User: A loop asparagine on my target, a DUF2591 domain-containing protein from an unclassified Pseudomonas, nestles among the aromatic side chains of a designed nanobody. What else makes up the interface?

Target: MKTVRTAELIGAALDWAVGIAVGEHITRIVGDHPHVLINGQIAGRYLPSTDWSQGGPLIEKCMVRTQYAADTEKRADAGCLAQVWRPYAMAHGDTLLIAACRAIVAANLGDEVQIPAELLP

Starting nanobody: QVQLQESGGGLVQAGGSLRVSCAASGRPLSSMVSAWFRQAPGKEREFLAAMPFVQITFYGDSVRGRFTISRDYAKNSVDLQLDGLRPEDTAVYYCAAIRPRSGGKVLEEQYYWGQGTQVTVSS

Predicted starting complex, target first:
Amino acid sequence: MKTVRTAELIGAALDWAVGIAVGEHITRIVGDHPHVLINGQIAGRYLPSTDWSQGGPLIEKCMVRTQYAADTEKRADAGCLAQVWRPYAMAHGDTLLIAACRAIVAANLGDEVQIPAELLP
Amino acid sequence: QVQLQESGGGLVQAGGSLRVSCAASGRPLSSMVSAWFRQAPGKEREFLAAMPFVQITFYGDSVRGRFTISRDYAKNSVDLQLDGLRPEDTAVYYCAAIRPRSGGKVLEEQYYWGQGTQVTVSS
């Protein structure tokens, strides 16, 4: 396990952290990415940060506000902003899904998270 | 304790549709992962669809685009809509509910299975 800043999570590490944050108990690391396993069978890759069909339900469930960061650009390199409440968290990302997933992780796990080393480059 | 009862199976013509349903008692489905499997004689049990705890859906490759999993929380049921049915879809369809385990690897998942409902697709 390695400590990673939530704001820097991307790809498989971000997807894994989302699963932990929302209590998704059927994910397992297979190779270099989290997968959903059911009865010993791979049901699919867990891709909330890149697959809208997986991330969209999370945005709705967690009541995430998302927007493009157009008016007061204070970020270095991210074009999307996401916010959640109870507790409040805010995050940036290159896409709406990345920003939303980071905000969900920050709200539930904080600004630093423990990530299995096999999910990091 | 969780008890699962499937219904809605039957005989249908190829290209047709059928809806199988799984009623749960003992625990709310909102607290469990829901899944559907099928098994034809002489074959291994095949994963069809799942709705994990957060309402994300997963489908097996053989049924993606044809089958749709859904939950009805008022009825405490999970349904599988079977569209574009083919003779090779003939099988006993099983509902499963899985109790959550903590994120560690030391706890076993608790599976609950229904008795199954027969779906037969004629050519």

Advisor: Every structure and binding effect here is computed, not measured, and reflects how a prediction model judges the interface. With each chain numbered sequentially, that asparagine is Asn39, against nanobody Phe37, Tyr111 and Trp113. The framework also meets target Gln41, CDR2 lies across strands and a helix, and CDR3 reaches target His25 and Arg28. This design is our first template, the running best on which mutants are built.

User: What does Y111H do in CDR3?

Advisor: It is predicted to diminish binding. Tyr111 rests against target Asn39 and hydrogen bonds to its backbone. The shorter histidine may not reach as well, though the mutant has no reliable pose to confirm that.

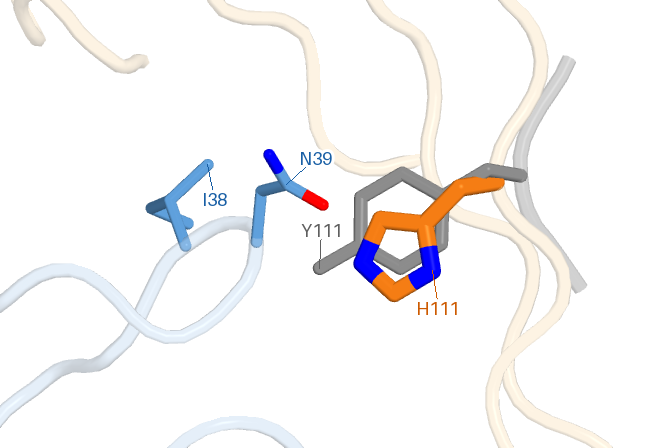
Y111H is shown near target Ile38 and Asn39, with the old side chain gray, the new one orange and target residues blue. The close-ups each come from a single predicted structure, whose polar contacts are dashed; the text follows the consensus of the predictions, so the two can differ.

User: And A35Y, in CDR1?

Advisor: This mutant ranks worse than the template. Ala35 only grazes target Ile38, and with tyrosine the nanobody cannot be placed confidently. There may be too little room for a ring.

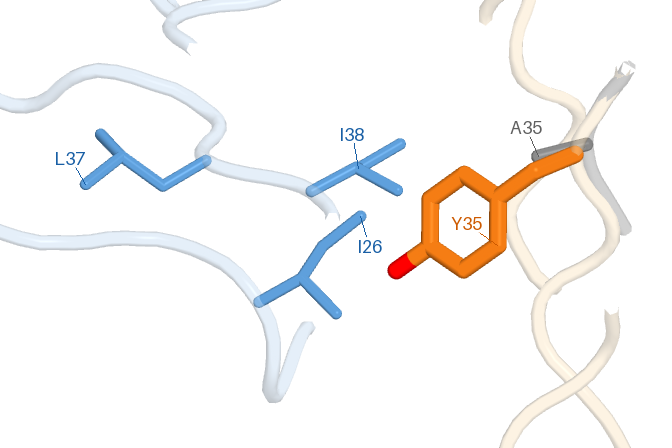
A35Y is overlaid on the template's pose beside target Ile26, Leu37 and Ile38.

User: How about Q55G, G103P and V106D together?

Advisor: The trio scores above the template and replaces it. In CDR3, Pro103 settles against target His25, where glycine had no lasting contact. Positions 55 and 106 still lack steady partners, but nanobody Phe53 and Val54 now meet target Glu24. Proline may stiffen its loop usefully, although no single mutation can take the credit.

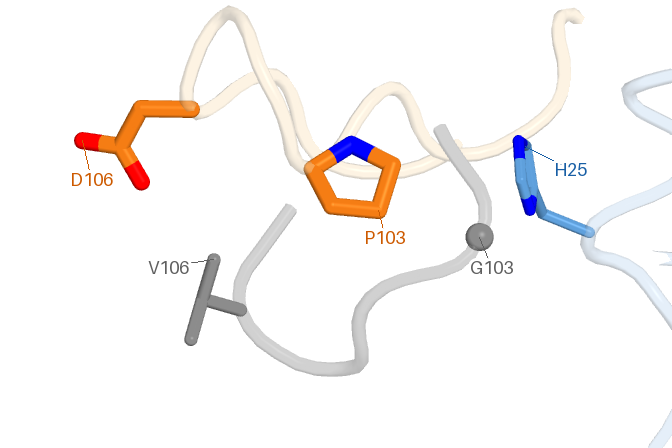
G103P and V106D appear with target His25, the old binder overlaid on the new pose.

User: What happens with V54L in CDR2?

Advisor: It ranks about level, so the template stays. Leucine keeps valine's contacts with target Leu58 and Lys61 and trades Glu24 for Val22. Nanobody Ile56 gains target Leu58 while Phe53 loses target Glu24, so the changes may cancel.

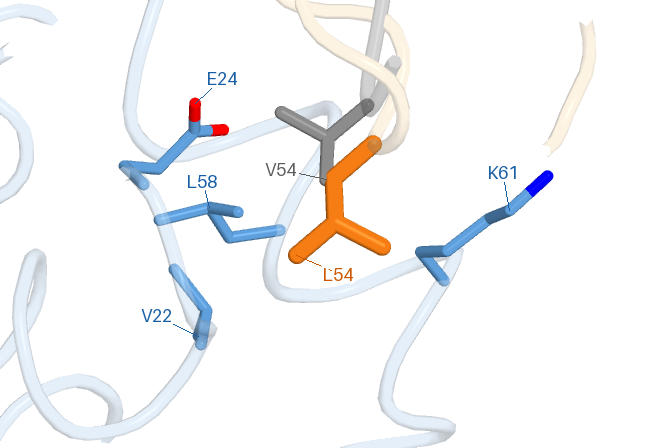
V54L is shown among target Val22, Glu24, Leu58 and Lys61.

User: What about Y111R?

Advisor: Arginine scores below the template. It swaps the aromatic ring lying on target Asn39 for a flexible, charged chain, plausibly a poorer fit, but the model offers no trustworthy pose.

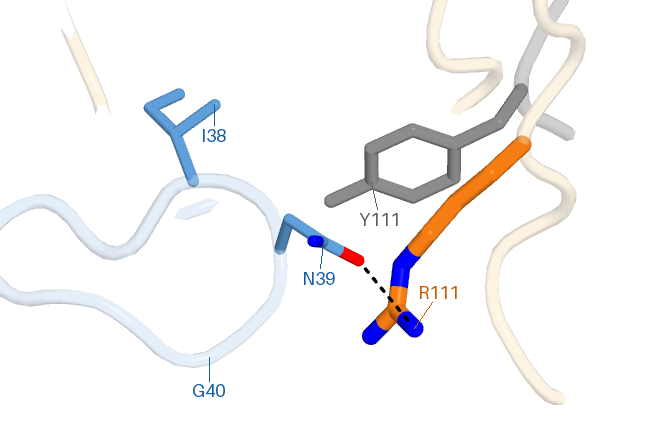
Y111R is shown beside target Ile38, Asn39 and Gly40.

User: Suppose we combine P52L, I56A, F58Y and Y111A?

Advisor: Predicted binding is about unchanged, and the template stands. Leu52 packs against target Glu24, Ile26 and Val36, where proline made only glancing contact, and Tyr58 adds a hydrogen bond to target Gln54. Meanwhile the alanines largely let go of target Gln54, Pro57 and Asn39, and nanobody Glu109 loses its salt bridge to target Arg28. Gains may be masking losses.

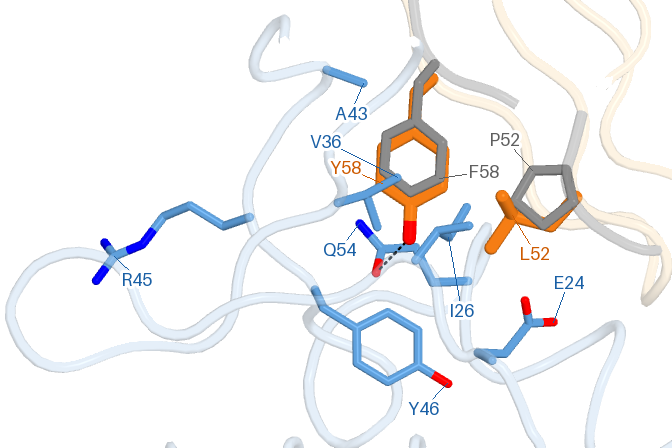
F58Y and P52L are shown with target Glu24, Ile26, Val36, Ala43 and Gln54.

User: How do V33I, R101H and E109R fare?

Advisor: They rank worse, with no dependable pose. In the template, Val33 leans on target Ile26, Arg101 brushes target His25, and Glu109 pairs with target Arg28. Turning that attraction into repulsion is a likely cost, though the other mutations may contribute.

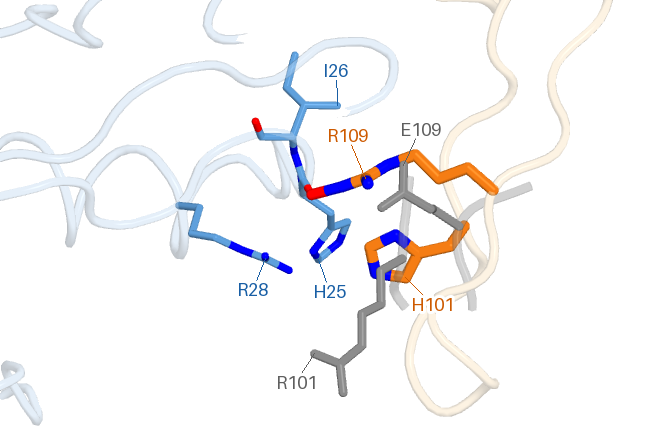
E109R and R101H are shown near target His25, Ile26 and Arg28.

User: And V54K?

Advisor: It scores on a par with the template and is not kept. Lysine gives up valine's packing against target Glu24, Leu58 and Lys61 and merely skims Pro57, while nanobody Phe53 shifts from target Gly23 to Ile26. The contacts do not explain why this costs so little.

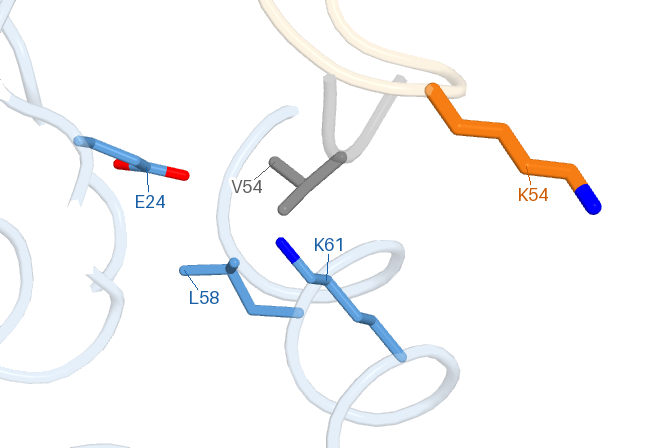
V54K is shown with target Glu24, Leu58 and Lys61.

User: What comes of F58V, P100A and Y111H?

Advisor: This mutant ranks far worse, and its placement is uncertain. Phe58 normally covers target Val36, Ala43 and Gly44, a strand surface that valine is probably too small to span. Pro100 has only faint contact with target Gly23 and His25. Y111H is already unfavorable alone, so the drop cannot be pinned on position 58.

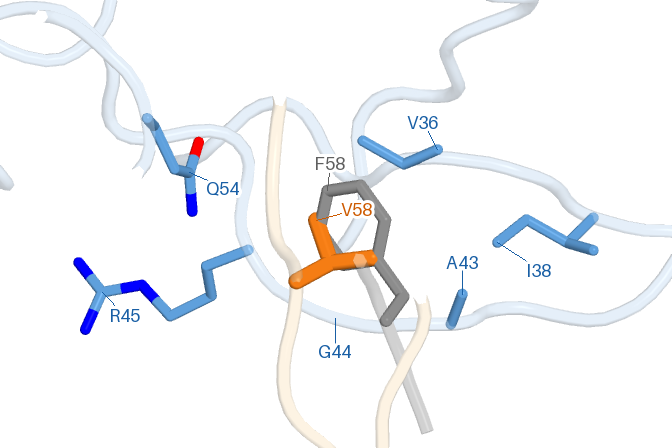
F58V is shown against target Val36, Ala43, Gly44 and Gln54.

User: What does P52L do by itself?

Advisor: It is predicted to boost binding greatly, and this mutant becomes the template. Proline hardly reaches target Glu24 and Ile26, whereas leucine fits against Glu24, Val36 and Tyr46. Nearby, nanobody Phe53 gains a backbone hydrogen bond to target Glu24, and Val54 reaches target Val22. Leucine probably fills a partly hydrophobic space and may free the loop's backbone. This also suggests that its companions in the earlier combination collectively offset its benefit.

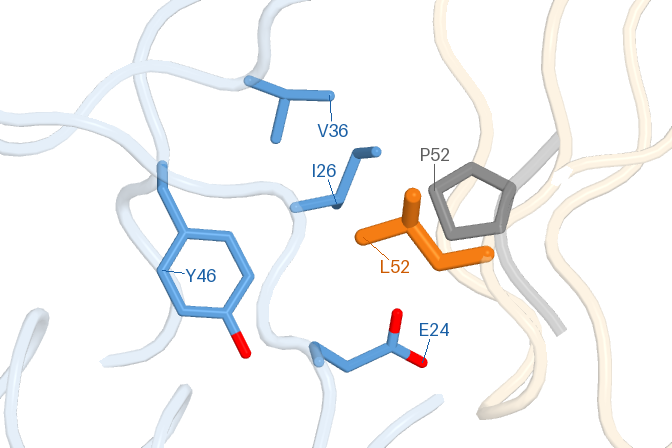
P52L is shown among target Glu24, Ile26, Val36 and Tyr46.

User: Where does V54T land?

Advisor: Above the template, so it is carried forward. Threonine is close to valine in shape and still touches target Val22 and Leu58, though it no longer packs against Lys61. Its side chain hydrogen bonds to target Glu24, where valine could use only its backbone. A small hydroxyl seems to suit this border between greasy and charged surface.

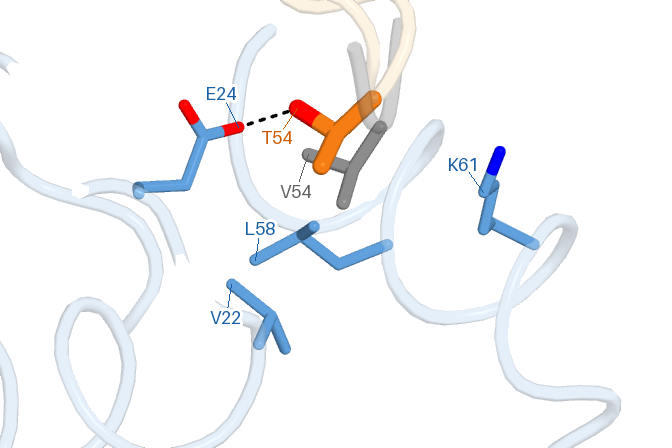
V54T is shown beside target Val22, Glu24, Leu58 and Lys61.

User: What about L52Y, F58W and P103S?

Advisor: Together they score far below the template. Tyr52 adds target Ile26 to leucine's contacts, and Trp58 spreads onto target Arg45 and Tyr46, while Ser103 loses proline's hold on target His25. The larger rings may strain the fit, or CDR3 may loosen, but the contacts do not settle it. Touching more of the target is no guarantee of a better design.

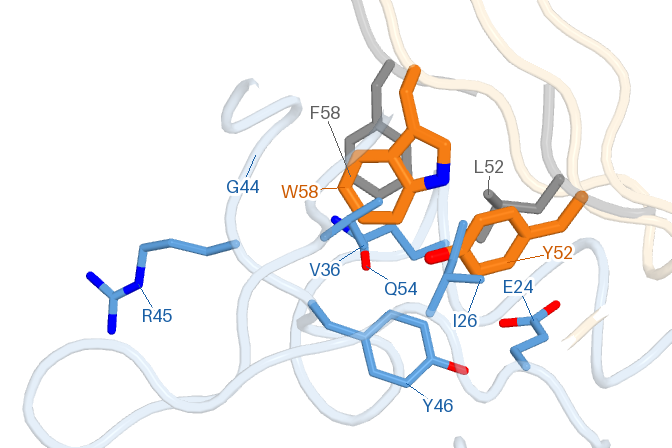
F58W and L52Y are shown with target Glu24, Ile26, Val36, Arg45 and Tyr46.

User: And V33D, L52Q, Y59R and R101K?

Advisor: These are predicted to diminish binding sharply, leaving no credible pose. In the template, Leu52 sits on target Glu24 and Val36, Val33 and Tyr59 graze target Ile38 and Ala43 respectively, and Arg101 lies near the similarly charged target Arg28. Lysine keeps that charge, and polar groups at 33 and 52 may sit badly on hydrophobic surface, but the effects cannot be separated.

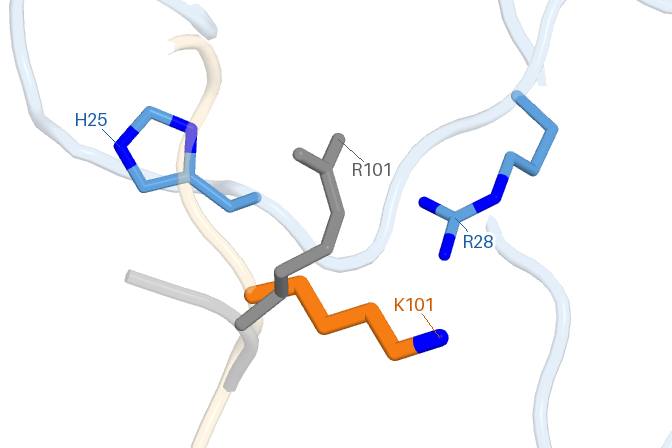
R101K is overlaid on the template's pose near target His25 and Arg28.

User: How does G55A compare?

Advisor: It ranks about the same, so glycine stays. Either residue only brushes target Pro57, and the added methyl group finds nothing new to hold.

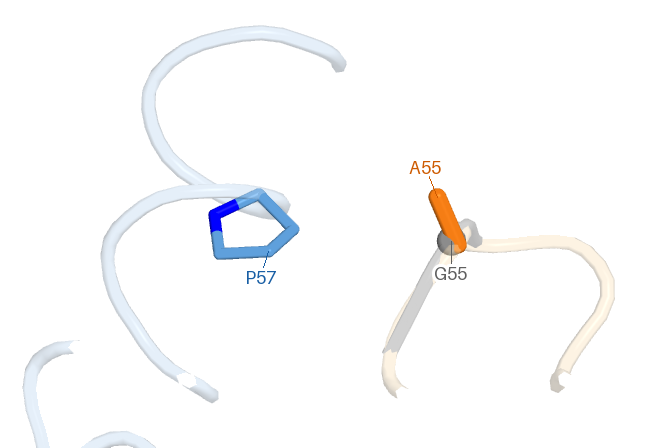
G55A is shown next to target Pro57.

User: What of F53L, T57K, L107D and Q110V?

Advisor: This mutant ranks better and becomes the template. Phe53 lay against target Gly23 and Glu24; Leu53 stays on Glu24 and hydrogen bonds through its backbone to both Glu24 and target Lys61. The other mutated positions have no steady contact before or after. Nanobody Thr54 and Arg101 also gain backbone hydrogen bonds, to target Glu24 and His25 respectively. The loops may be seating better, but the credit belongs to the whole set.

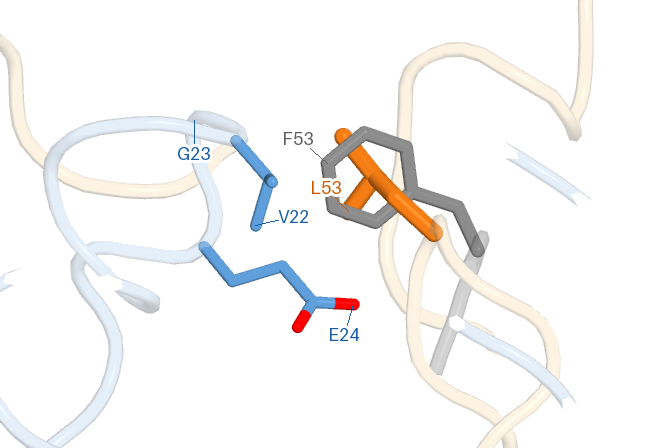
F53L is shown with target Val22, Gly23 and Glu24.

User: And L52I, L53F and Y111V?

Advisor: That combination scores far below the template. Ile52 trades target Tyr46 for Ile26, Phe53 lacks leucine's backbone hydrogen bonds, and Val111 scarcely reaches target Asn39, losing tyrosine's hydrogen bond. Backbone bonds from nanobody Phe47 to target Gln41 and from Arg101 to target His25 also disappear. New packing on target Ile38 and Ile26 apparently cannot make up for such widespread losses.

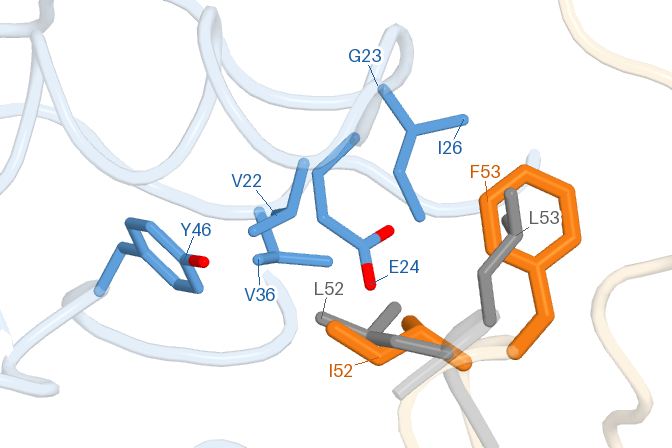
L52I and L53F are shown among target Val22, Gly23, Glu24, Ile26, Val36 and Tyr46.

User: Which design is best overall?

Advisor: The current template, which ranks far better than the start and has a confidently predicted interface. It carries P52L, F53L, V54T, Q55G, T57K, G103P, V106D, L107D and Q110V.

Final nanobody: QVQLQESGGGLVQAGGSLRVSCAASGRPLSSMVSAWFRQAPGKEREFLAAMLLTGIKFYGDSVRGRFTISRDYAKNSVDLQLDGLRPEDTAVYYCAAIRPRSPGKDDEEVYYWGQGTQVTVSS

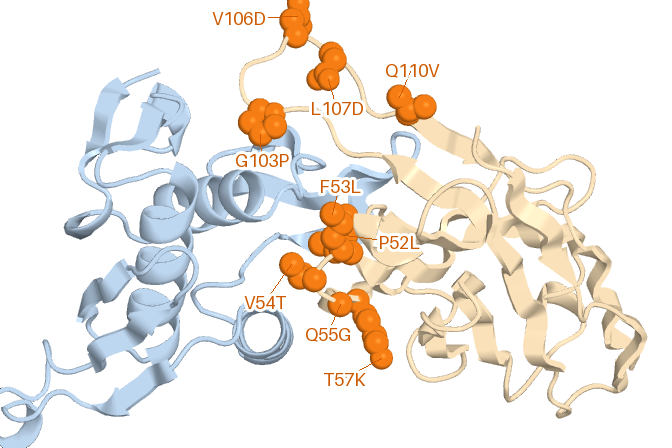
The final complex is shown with the target pale blue, the binder pale orange and side chains that differ from the start as orange spheres.

User: So what does this target want from a binder?

Advisor: The predictions favor a CDR2 fitted closely around target Glu24. The clearest evidence is for leucine at nanobody position 52, reaching target Val36 and Tyr46, and threonine at 54, offering Glu24 a hydroxyl. Leucine or lysine at 54 makes little difference relative to valine. Leu53 and Pro103 belong to favorable combinations, but neither is tested alone.

The favored design also keeps Phe58 over the target's strands, framework contacts with target Ile38 and Gln41, and acidic Glu108 and Glu109 paired with target Arg28. Around target Asn39, it retains the aromatic Phe37, Tyr111 and Trp113, although alanine at 111 is tolerated in one combination.

The predictions argue against histidine or arginine at nanobody position 111 and tyrosine at 35. With less certainty, since these mutations come in groups, they also disfavor a positive charge at 109, polar replacements at 33 and 52, valine at 58, and larger rings at both 52 and 58.